Researcher: The surface this binder covers is a mostly helical patch, with leucines and phenylalanines among charged and polar residues. It belongs to a Timema protein containing the N-terminal helical repeats domain of COP9 signalosome complex subunit 3.

The target sequence, possibly just one domain, is: MRELVLAALLISSATVRPESNFRELCEQLSKLTEVLMKNSQHLDNVLETLDLQQHSLGVLAVLCVKLSLPAPSATPDHHEILFAQVQEFITGCNGEQVRFAPDTYAELCHLLTNSLVEQKTPLRGIDLLCRAIHKIQLFDSQLTSVHADLCQLCLLAKCFKPALDILNTDVTSISQEVGAFLLQFIVLF

The starting minibinder, 67 residues long, is: NSEKARKKMRKLLKLFKKFVQVFKLLKKQLEDDDDPEEREEMKKFYRKLKKIIKKLFKKIIKIFAKQ

The predicted pose of the binder on its target:
């Protein structure tokens, strides 16, 4: 129990250093994820000890594990509680920390998307994924898998404007004739 | 150097595959939807997704051609 809290705190409070520490951080997050999976019944206790701003990477790791696990039968409001926890994280997390684990952040959004699709509630995720994209665009304006997840939720909910708006950014000019030809070959596969 | 290029290629392929899956979903919905307003929005969506997929494919081809 306390070792899990210490591990999360050490990962989150370990100095987020310029790019030279990126590989170590990814390895630490992977090892933490394995420990958290093995101690899944204590994850809410771990979350209670973490601060969204100071321990953003620790909270991120815990939430990814919770989203990966099946709902416990003893917690009837599990999906509502977990959704609220993810919403609170995206709203209040420290972007300076999250930017050093972009793949893990994208994984959180992907796991949430799959959960909402399984629950047949895609509409609930649209605003939240828009916020998630905005948070990472403060540091990077690249197209990410979170954009694709948003598009999926928007299609399933038949709520098209958010997807159209997010896809208006950063368009590189490509000849429509050449691009259409190549796309026909790719889309068939 | 070589390993960094392989990691970039794998990430790009995963992203490309995700957008292709979304595009296939859109094509299926266009077949089944009779609402003119929804169809018009989906056609706008189709055009934007097509551009995204073209851009990703072009990047993949450039990286592959350098290998």
């Amino acid at each position: 129990m306390r070792e899990l809290v210490l591990a999360a705190l050490l990962i989150s409070s370990a100095t987020v250093r310029p790019e030279s520490n990126f590989r170590e951080l990814c390895e630490q997050l992977s090892k933490l994820t394995e420990v958290l999976m093995k101690n899944s019944q204590h994850l809410d206790n771990v979350l209670e000890t973490l601060d969204l701003q100071q321990h953003s990477l620790g909270v991120l790791a815990v939430l990814c594990v919770k989203l990966s696990l099946p709902a416990p039968s003893a917690t009837p409001d599990h999906h509502e509680i977990l959704f609220a926890q993810v919403q609170e994280f995206i709203t209040g997390c420290n972007g300076e920390q999250v930017r050093f684990a972009p793949d893990t952040y994208a994984e959180l959004c992907h796991l949430l998307t799959n959960s909402l699709v399984e629950q047949k509630t895609p509409l609930r995720g649209i605003d939240l994924l828009c916020r998630a994209i905005h948070k990472i665009q403060l540091f990077d304006s690249q197209l990410t898998s979170v954009h694709a997840d948003l598009c999926q939720l928007c299609l399933l909910a038949k709520c098209f404007k958010p997807a159209l708006d997010i896809l208006n950014t950063d368009v590189t000019s490509i000849s429509q004739e050449v691009g259409a030809f190549l796309l026909q070959f790719i889309v068939l596969f | 150097n070589s390993e960094k290029a392989r990691k970039k290629m794998r990430k790009l392929l995963k992203l490309f595959k995700k957008f292709v899956q979304v595009f296939k979903l859109l094509k299926k919905q266009l077949e089944d939807d009779d609402d003119p307003e929804e169809r018009e929005e989906m056609k706008k969506f189709y055009r934007k997704l097509k551009k995204i997929i073209k851009k990703l494919f072009k990047k993949i081809i450039k990286i592959f051609a350098k290998q």

How do they fit together?

Modeller: All structures and binding effects here are computed, not measured. The binder's first helix runs along target Leu143 to Leu156, while its second covers Phe160, Leu164 and Leu167 and reaches Leu182 and Ile186.

Researcher: The first mutant changes binder Glu41 to Lys, Met42 to Ile and Leu49 to Tyr, all in the second helix. Glu41 and Met42 rest on target Phe160, and Leu49 grazes Cys151 and Leu167. What's the predicted verdict?

Modeller: Unfavorable: much weaker predicted binding than the start, with no reliable placement on the target. Reversed charge, branching or added bulk could each disturb the fit, but their effects can't be separated.

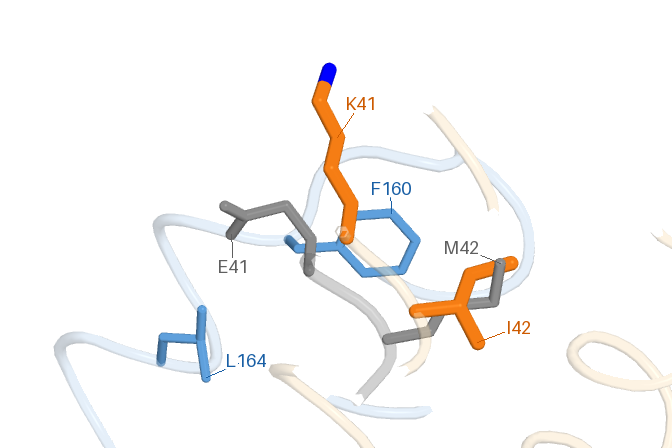
Binder Glu41 to Lys and Met42 to Ile near target Phe160 and Leu164, with old side chains gray, new ones orange and target residues blue. These views use one predicted model apiece and draw its polar contacts as dashes; the description keeps to bonds found in a majority of the models.

Researcher: Take binder Phe23 to Gln, Lys54 to Arg and Lys55 to Tyr. Phe23 has no lasting contact, while the lysines lie against target Leu183 and Ile174, respectively. Is predicted strength sacrificed?

Modeller: Yes, it is. Arg54 meets target Glu177 and Tyr55 keeps Ile174, but the binder shifts and its Glu38 loses a salt bridge to target Lys158. The bulkier side chains may disturb its seating.

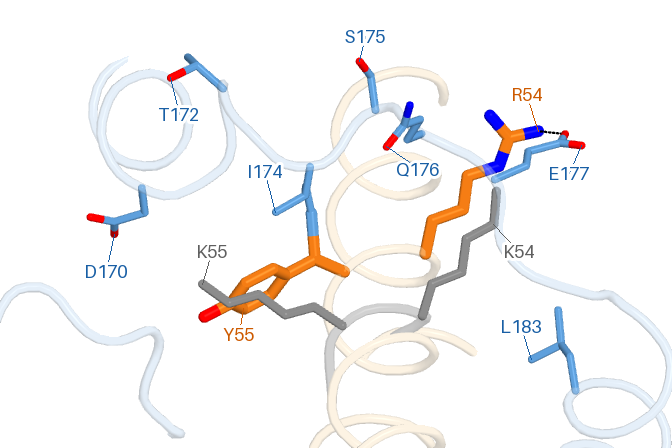
Binder Lys54 to Arg and Lys55 to Tyr near target Ile174, Glu177 and Leu183.

Researcher: Binder Lys44 lies on target Leu164. Does Lys44 to Tyr retain less predicted affinity than the start?

Modeller: Yes, it retains less. Tyrosine still touches Leu164, so the contacts don't explain the drop.

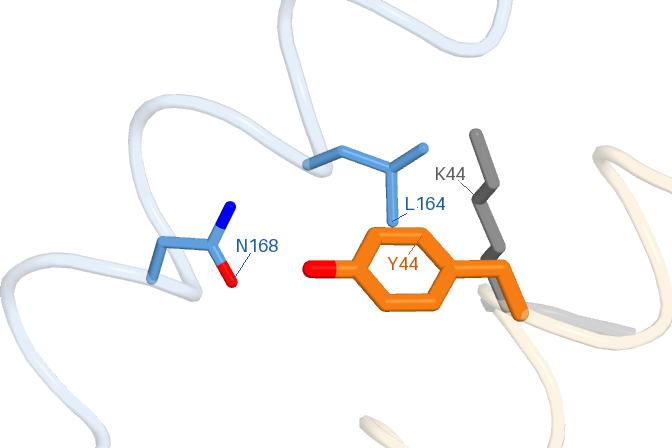
Binder Lys44 to Tyr near target Leu164 and Asn168.

Researcher: Rank binder Lys44 to Gln plus Lys54 to Arg against the start, where those lysines touch target Leu164 and Leu183.

Modeller: The start is predicted to bind more strongly. Gln44 keeps Leu164, but Arg54 finds no steady partner. Either that lost packing or removing the charge at 44 might matter.

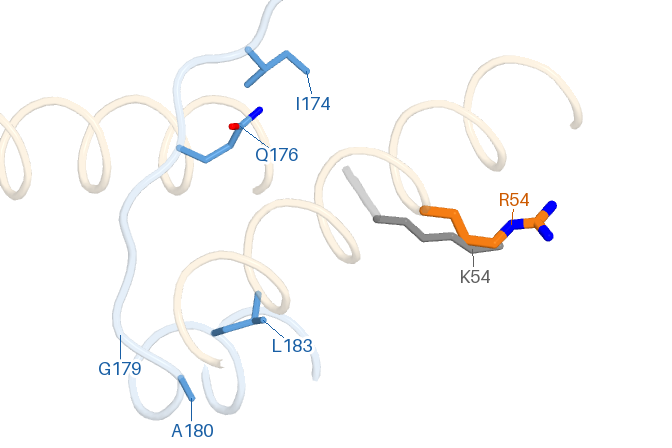
Binder Lys54 to Arg near target Ile174, Gln176 and Leu183.

Researcher: Binder Glu38 pairs with target Lys158 and touches Phe160; binder Lys54 touches Leu183. With Glu38 to Asp and Lys54 to Phe, which way would binding move?

Modeller: Downward, the prediction says. Asp38 keeps Phe160 but loses the salt bridge, perhaps being too short. Phe54 makes no lasting contact, and the binder shifts.

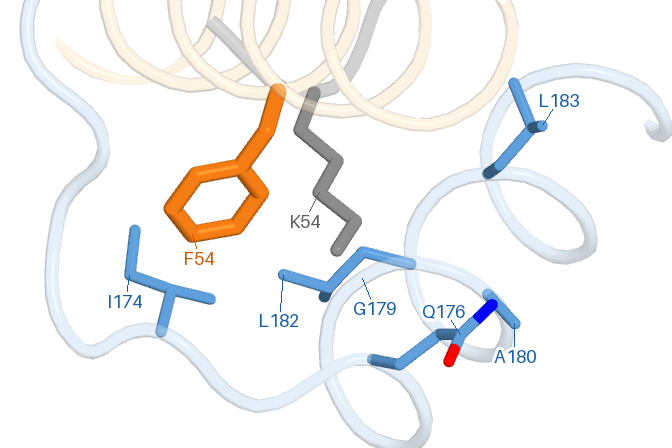
Binder Lys54 to Phe near target Ile174, Leu182 and Leu183.

Researcher: Binder Lys50, in the second helix, has no steady target contact. What's the verdict on Lys50 to Leu?

Modeller: Favorable: stronger predicted binding, making this the best design so far. Leu50 only brushes target Leu183, but the binder resettles: its Phe16 reaches target Leu182 and its Lys24 hydrogen-bonds to the Phe189 backbone. Removing a charge near this hydrophobic stretch may allow better seating.

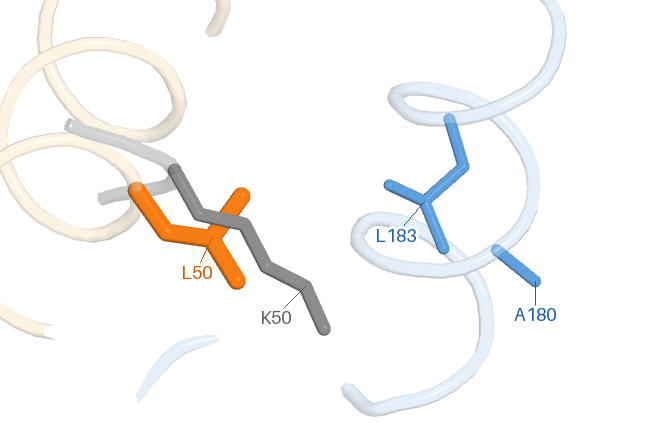
Binder Lys50 to Leu near target Ala180 and Leu183.

Researcher: Keeping Leu50, consider binder Val22 to Ala, Phe45 to Met and Ile52 to Leu. Val22 touches target Ala148 and Cys151, and Ile52 touches Leu143. Phe45 nestles among Cys151, Leu155, Phe160, Ala163, Leu164 and Leu167. Does predicted strength suffer?

Modeller: Yes, severely, and no dependable bound arrangement emerges. All the replacements are hydrophobic, suggesting that size and shape matter too, though no single mutation can be blamed.

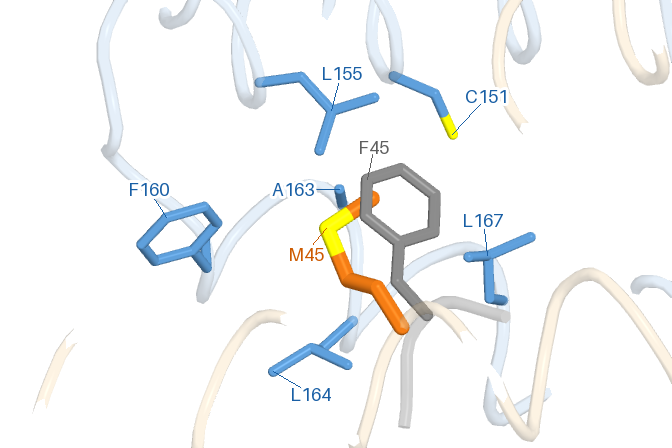
Binder Phe45 to Met near target Cys151, Leu155, Phe160 and Leu167.

Researcher: Binder Leu26 rests on target Leu155, which also lines the pocket around binder Phe45. Does Leu26 to Gln with Phe45 to Leu retain less predicted affinity than the best design so far?

Modeller: Yes, far less, and the binder's position becomes uncertain. Leucine may underfill the pocket, or glutamine may suit its hydrophobic neighbor poorly.

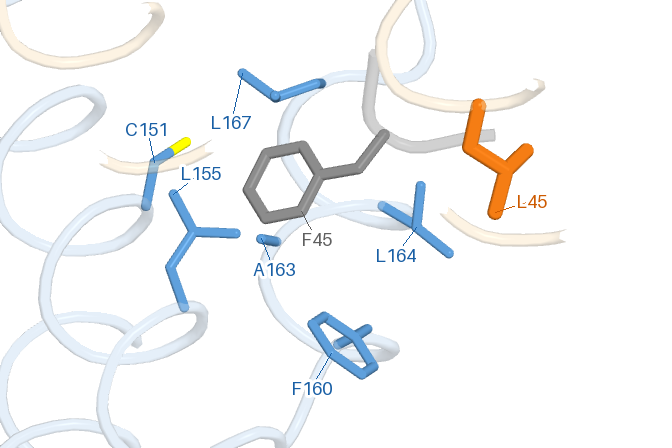
Binder Phe45 to Leu, laid onto the earlier design's pose, near target Cys151, Leu155 and Phe160.

Researcher: Binder Lys54 now lies against target Ile174 and Leu182. How does Lys54 to Met rank against the best design so far?

Modeller: The lysine version is predicted to bind much more strongly. Met54 keeps only Leu182. Binder Phe16 trades target Leu182 and Phe185 for Ile186, and binder Lys24 loses its backbone hydrogen bond. Lysine's slender chain and charged tip may together help position this end.

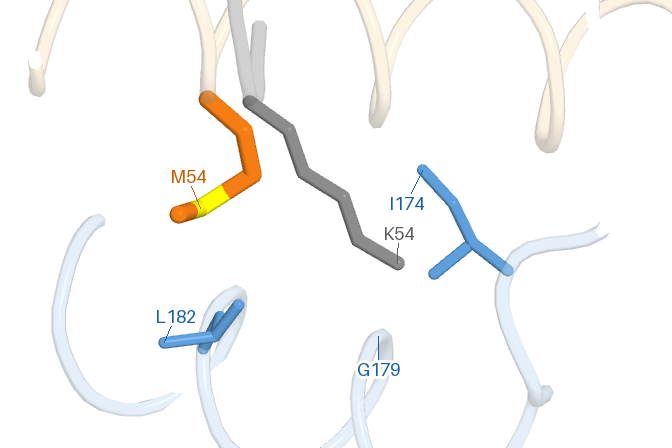
Binder Lys54 to Met near target Ile174, Gly179 and Leu182.

Researcher: Suppose the binder acquires Phe23 to Tyr, Glu41 to Lys and Lys48 to Arg. Phe23 now touches target Ile186, Glu41 touches Phe160, and Lys48 spans Leu164 and Leu167. Where would binding go?

Modeller: Sharply downward in the prediction, with no trustworthy placement. Both mutants containing Lys41 fare badly, possibly through repulsion from target Lys158, but neither isolates it.

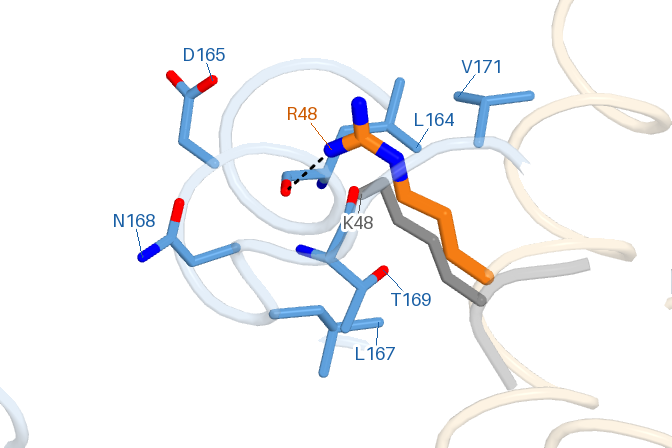
Binder Lys48 to Arg near target Leu164, Leu167 and Asn168.

Researcher: Binder Lys11 forms a salt bridge with target Asp103, and binder Phe57 touches Val178, Phe181, Leu182 and Phe185. What's the verdict on Lys11 to Tyr with Phe57 to Met?

Modeller: Indifferent: no real predicted change, and neither is kept. Tyr11 hydrogen-bonds to the target's Leu143 backbone, while Met57 lies on Leu182, Leu183 and Ile186. These contacts may offset those lost.

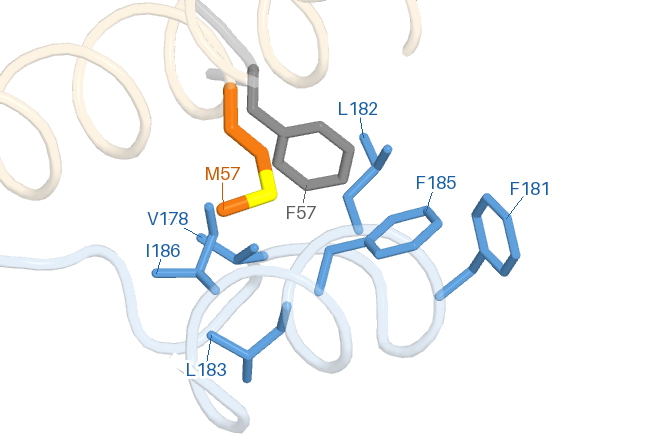
Binder Phe57 to Met near target Leu182, Phe185 and Ile186.

Researcher: Binder Leu25, in the first helix, sits against target Leu155 and Leu156. Does Leu25 to Gln sacrifice predicted strength?

Modeller: Yes, a great deal. Gln25 keeps Leu155 but loses Leu156. In this arrangement, a polar amide probably replaces useful hydrophobic packing.

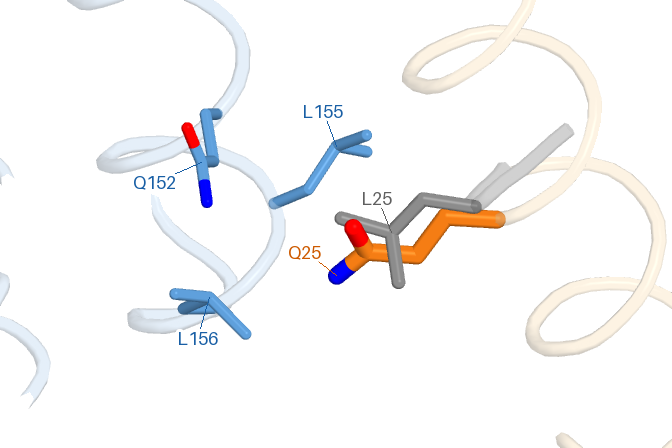
Binder Leu25 to Gln near target Gln152, Leu155 and Leu156.

Researcher: Binder Glu38 still pairs with target Lys158 and touches Phe160. Does Glu38 to Met retain less predicted affinity than the best design so far?

Modeller: Yes, much less. Methionine touches both residues but cannot form the salt bridge, and binder Phe45 loses target Leu167. The charge pair seems valuable in this design.

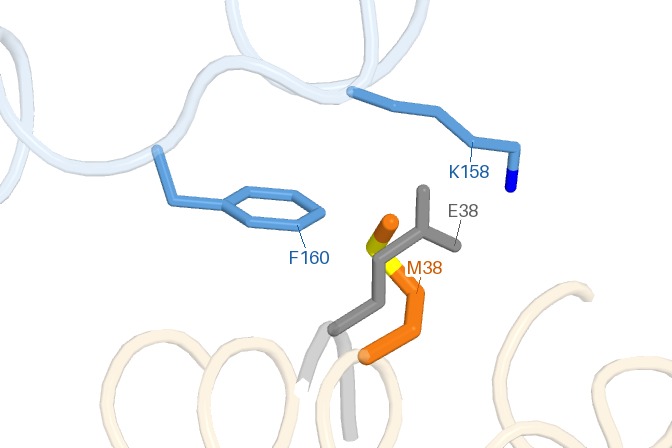
Binder Glu38 to Met near target Lys158 and Phe160.

Researcher: Binder Phe45 occupies the pocket between target Cys151 and Leu167. Rank Phe45 to Trp against the best design so far.

Modeller: Phenylalanine gives the stronger predicted binding. Trp45 adds target Cys154 and a hydrogen bond to the Phe160 backbone, but both it and binder Lys44 lose Leu164. The larger ring may displace neighboring packing.

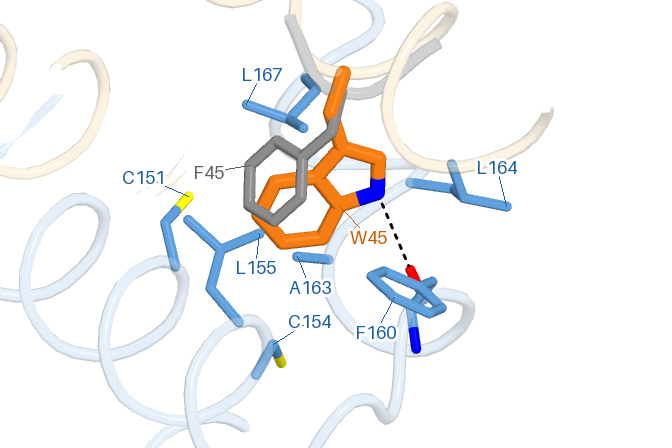
Binder Phe45 to Trp near target Cys154, Phe160 and Leu164.

Researcher: Now take binder Lys18 to Gln, Leu26 to Thr and Glu38 to Met. Lys18 hydrogen-bonds to target His110, pairs with Asp149 and touches Ser145 and Ala148. Leu26 rests on Leu155, and Glu38 pairs with Lys158 beside Phe160. Which way would binding move?

Modeller: Upward, as modelled, so all three join Leu50 in the best design so far. Gln18 loses His110 but hydrogen-bonds to Asp149, Thr26 keeps Leu155, and Met38 touches Lys158 and Phe160. Binder Val22 gains target Gln152 and binder Leu49 gains Cys151, while binder Leu25 draws away from Leu155 and Leu156. Since Met38 alone does badly, its companions probably change the fit around it.

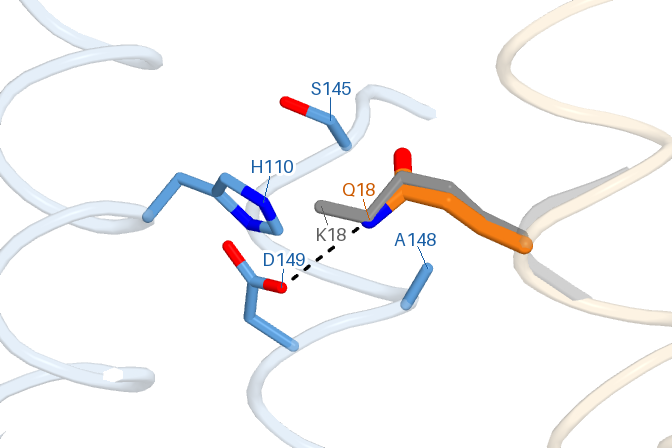
Binder Lys18 to Gln near target His110, Ser145, Ala148 and Asp149.

Researcher: From there, what's the verdict on binder Phe45 to His, Lys51 to Ala and Phe57 to Tyr? Phe45 touches target Cys151, Leu155, Phe160 and Ala163, Lys51 has no steady partner, and Phe57 touches Phe181, Leu182 and Phe185.

Modeller: Unfavorable: far weaker predicted binding, without a convincing bound position. Polar histidine in a hydrophobic pocket is a plausible cause, though the other mutations may contribute.

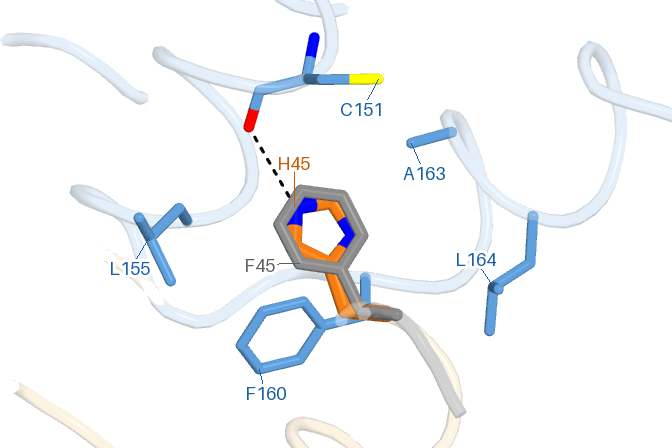
Binder Phe45 to His near target Cys151, Leu155, Phe160 and Ala163.

Researcher: Do binder Phe16 to Tyr, Asp34 to Glu and Lys55 to Glu sacrifice predicted strength? Phe16 touches target Phe185 and Phe189, Asp34 sits in a loop without lasting contact, and Lys55 skims Thr169.

Modeller: No, predicted strength is about the same, and they aren't carried forward. Tyr16 moves to Ile186, Glu34 forms a salt bridge with Lys158, and Glu55 has no steady contact. Gains and losses may cancel.

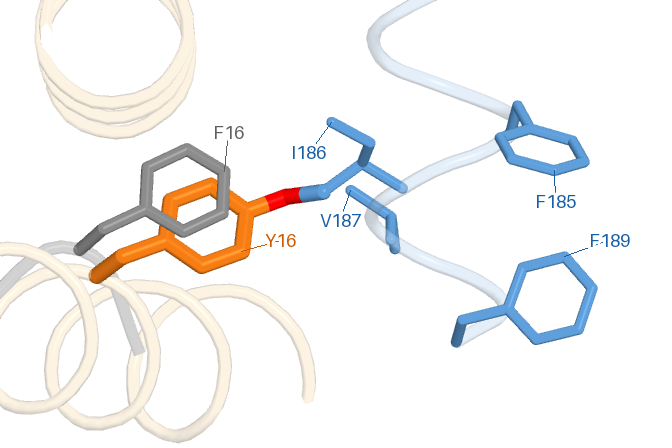
Binder Phe16 to Tyr near target Phe185, Ile186 and Phe189.

Researcher: Binder Leu25 now only grazes target Leu155, and binder Lys51 still lacks a steady partner. Does Leu25 to Gln with Lys51 to Gln retain less predicted affinity than the best design so far?

Modeller: No, it holds more, and both are kept. Gln25 hydrogen-bonds to target Gln152, and Gln51 brushes Val171. Binder Gln29 gains a hydrogen bond to Lys158, and binder Lys24 regains one to the Phe189 backbone. Unlike before, Leu25 has little packing to lose, which may explain the reversal, though Gln51 could share the credit.

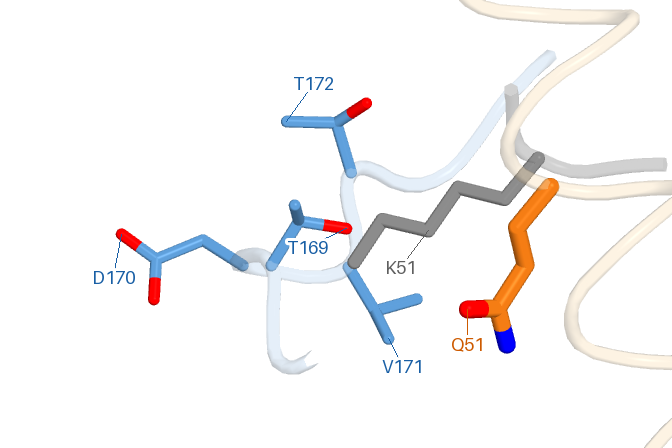
Binder Lys51 to Gln near target Thr169 and Val171.

Researcher: Which design is best overall?

Modeller: That one, combining Lys18 to Gln, Leu25 to Gln, Leu26 to Thr, Glu38 to Met, Lys50 to Leu and Lys51 to Gln. It is predicted to bind far better than the start, with a confidently modelled interface.

Its sequence is: NSEKARKKMRKLLKLFKQFVQVFKQTKKQLEDDDDPEMREEMKKFYRKLLQIIKKLFKKIIKIFAKQ

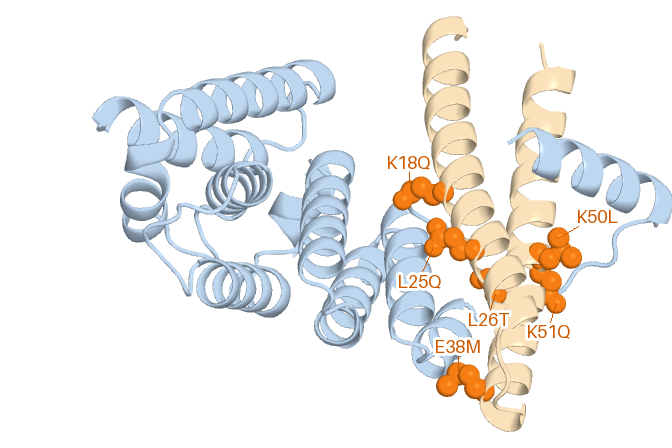
The final complex, with the target pale blue, the binder pale orange and side chains that differ from the start as orange spheres.

Researcher: So what does this target want from a binder?

Modeller: The predictions favor well-fitted hydrophobic side chains with polar contacts around them. Binder Phe45 fills the pocket at target Cys151, Leu155, Phe160 and Ala163, flanked by binder Val22, Met42 and Leu49. Binder Leu15, Phe19 and Ile52 cover the area around target Leu143 and Ala148. Binder Phe16, Phe23, Ile53 and Phe57 cover the hydrophobic stretch from target Leu182 to Phe189.

At the binder's edges, they favor leucine over lysine at 50, and keeping lysine at 44 and 54. Glutamines at 18, 25 and 29 supply hydrogen bonds to target Asp149, Gln152 and Lys158.

They argue against replacing Phe45 and, less certainly, against lysine at 41. Above all, avoid judging a mutation outside its setting: Gln25 and Met38 each sharply weaken predicted binding alone in an earlier design, yet both belong to the best one.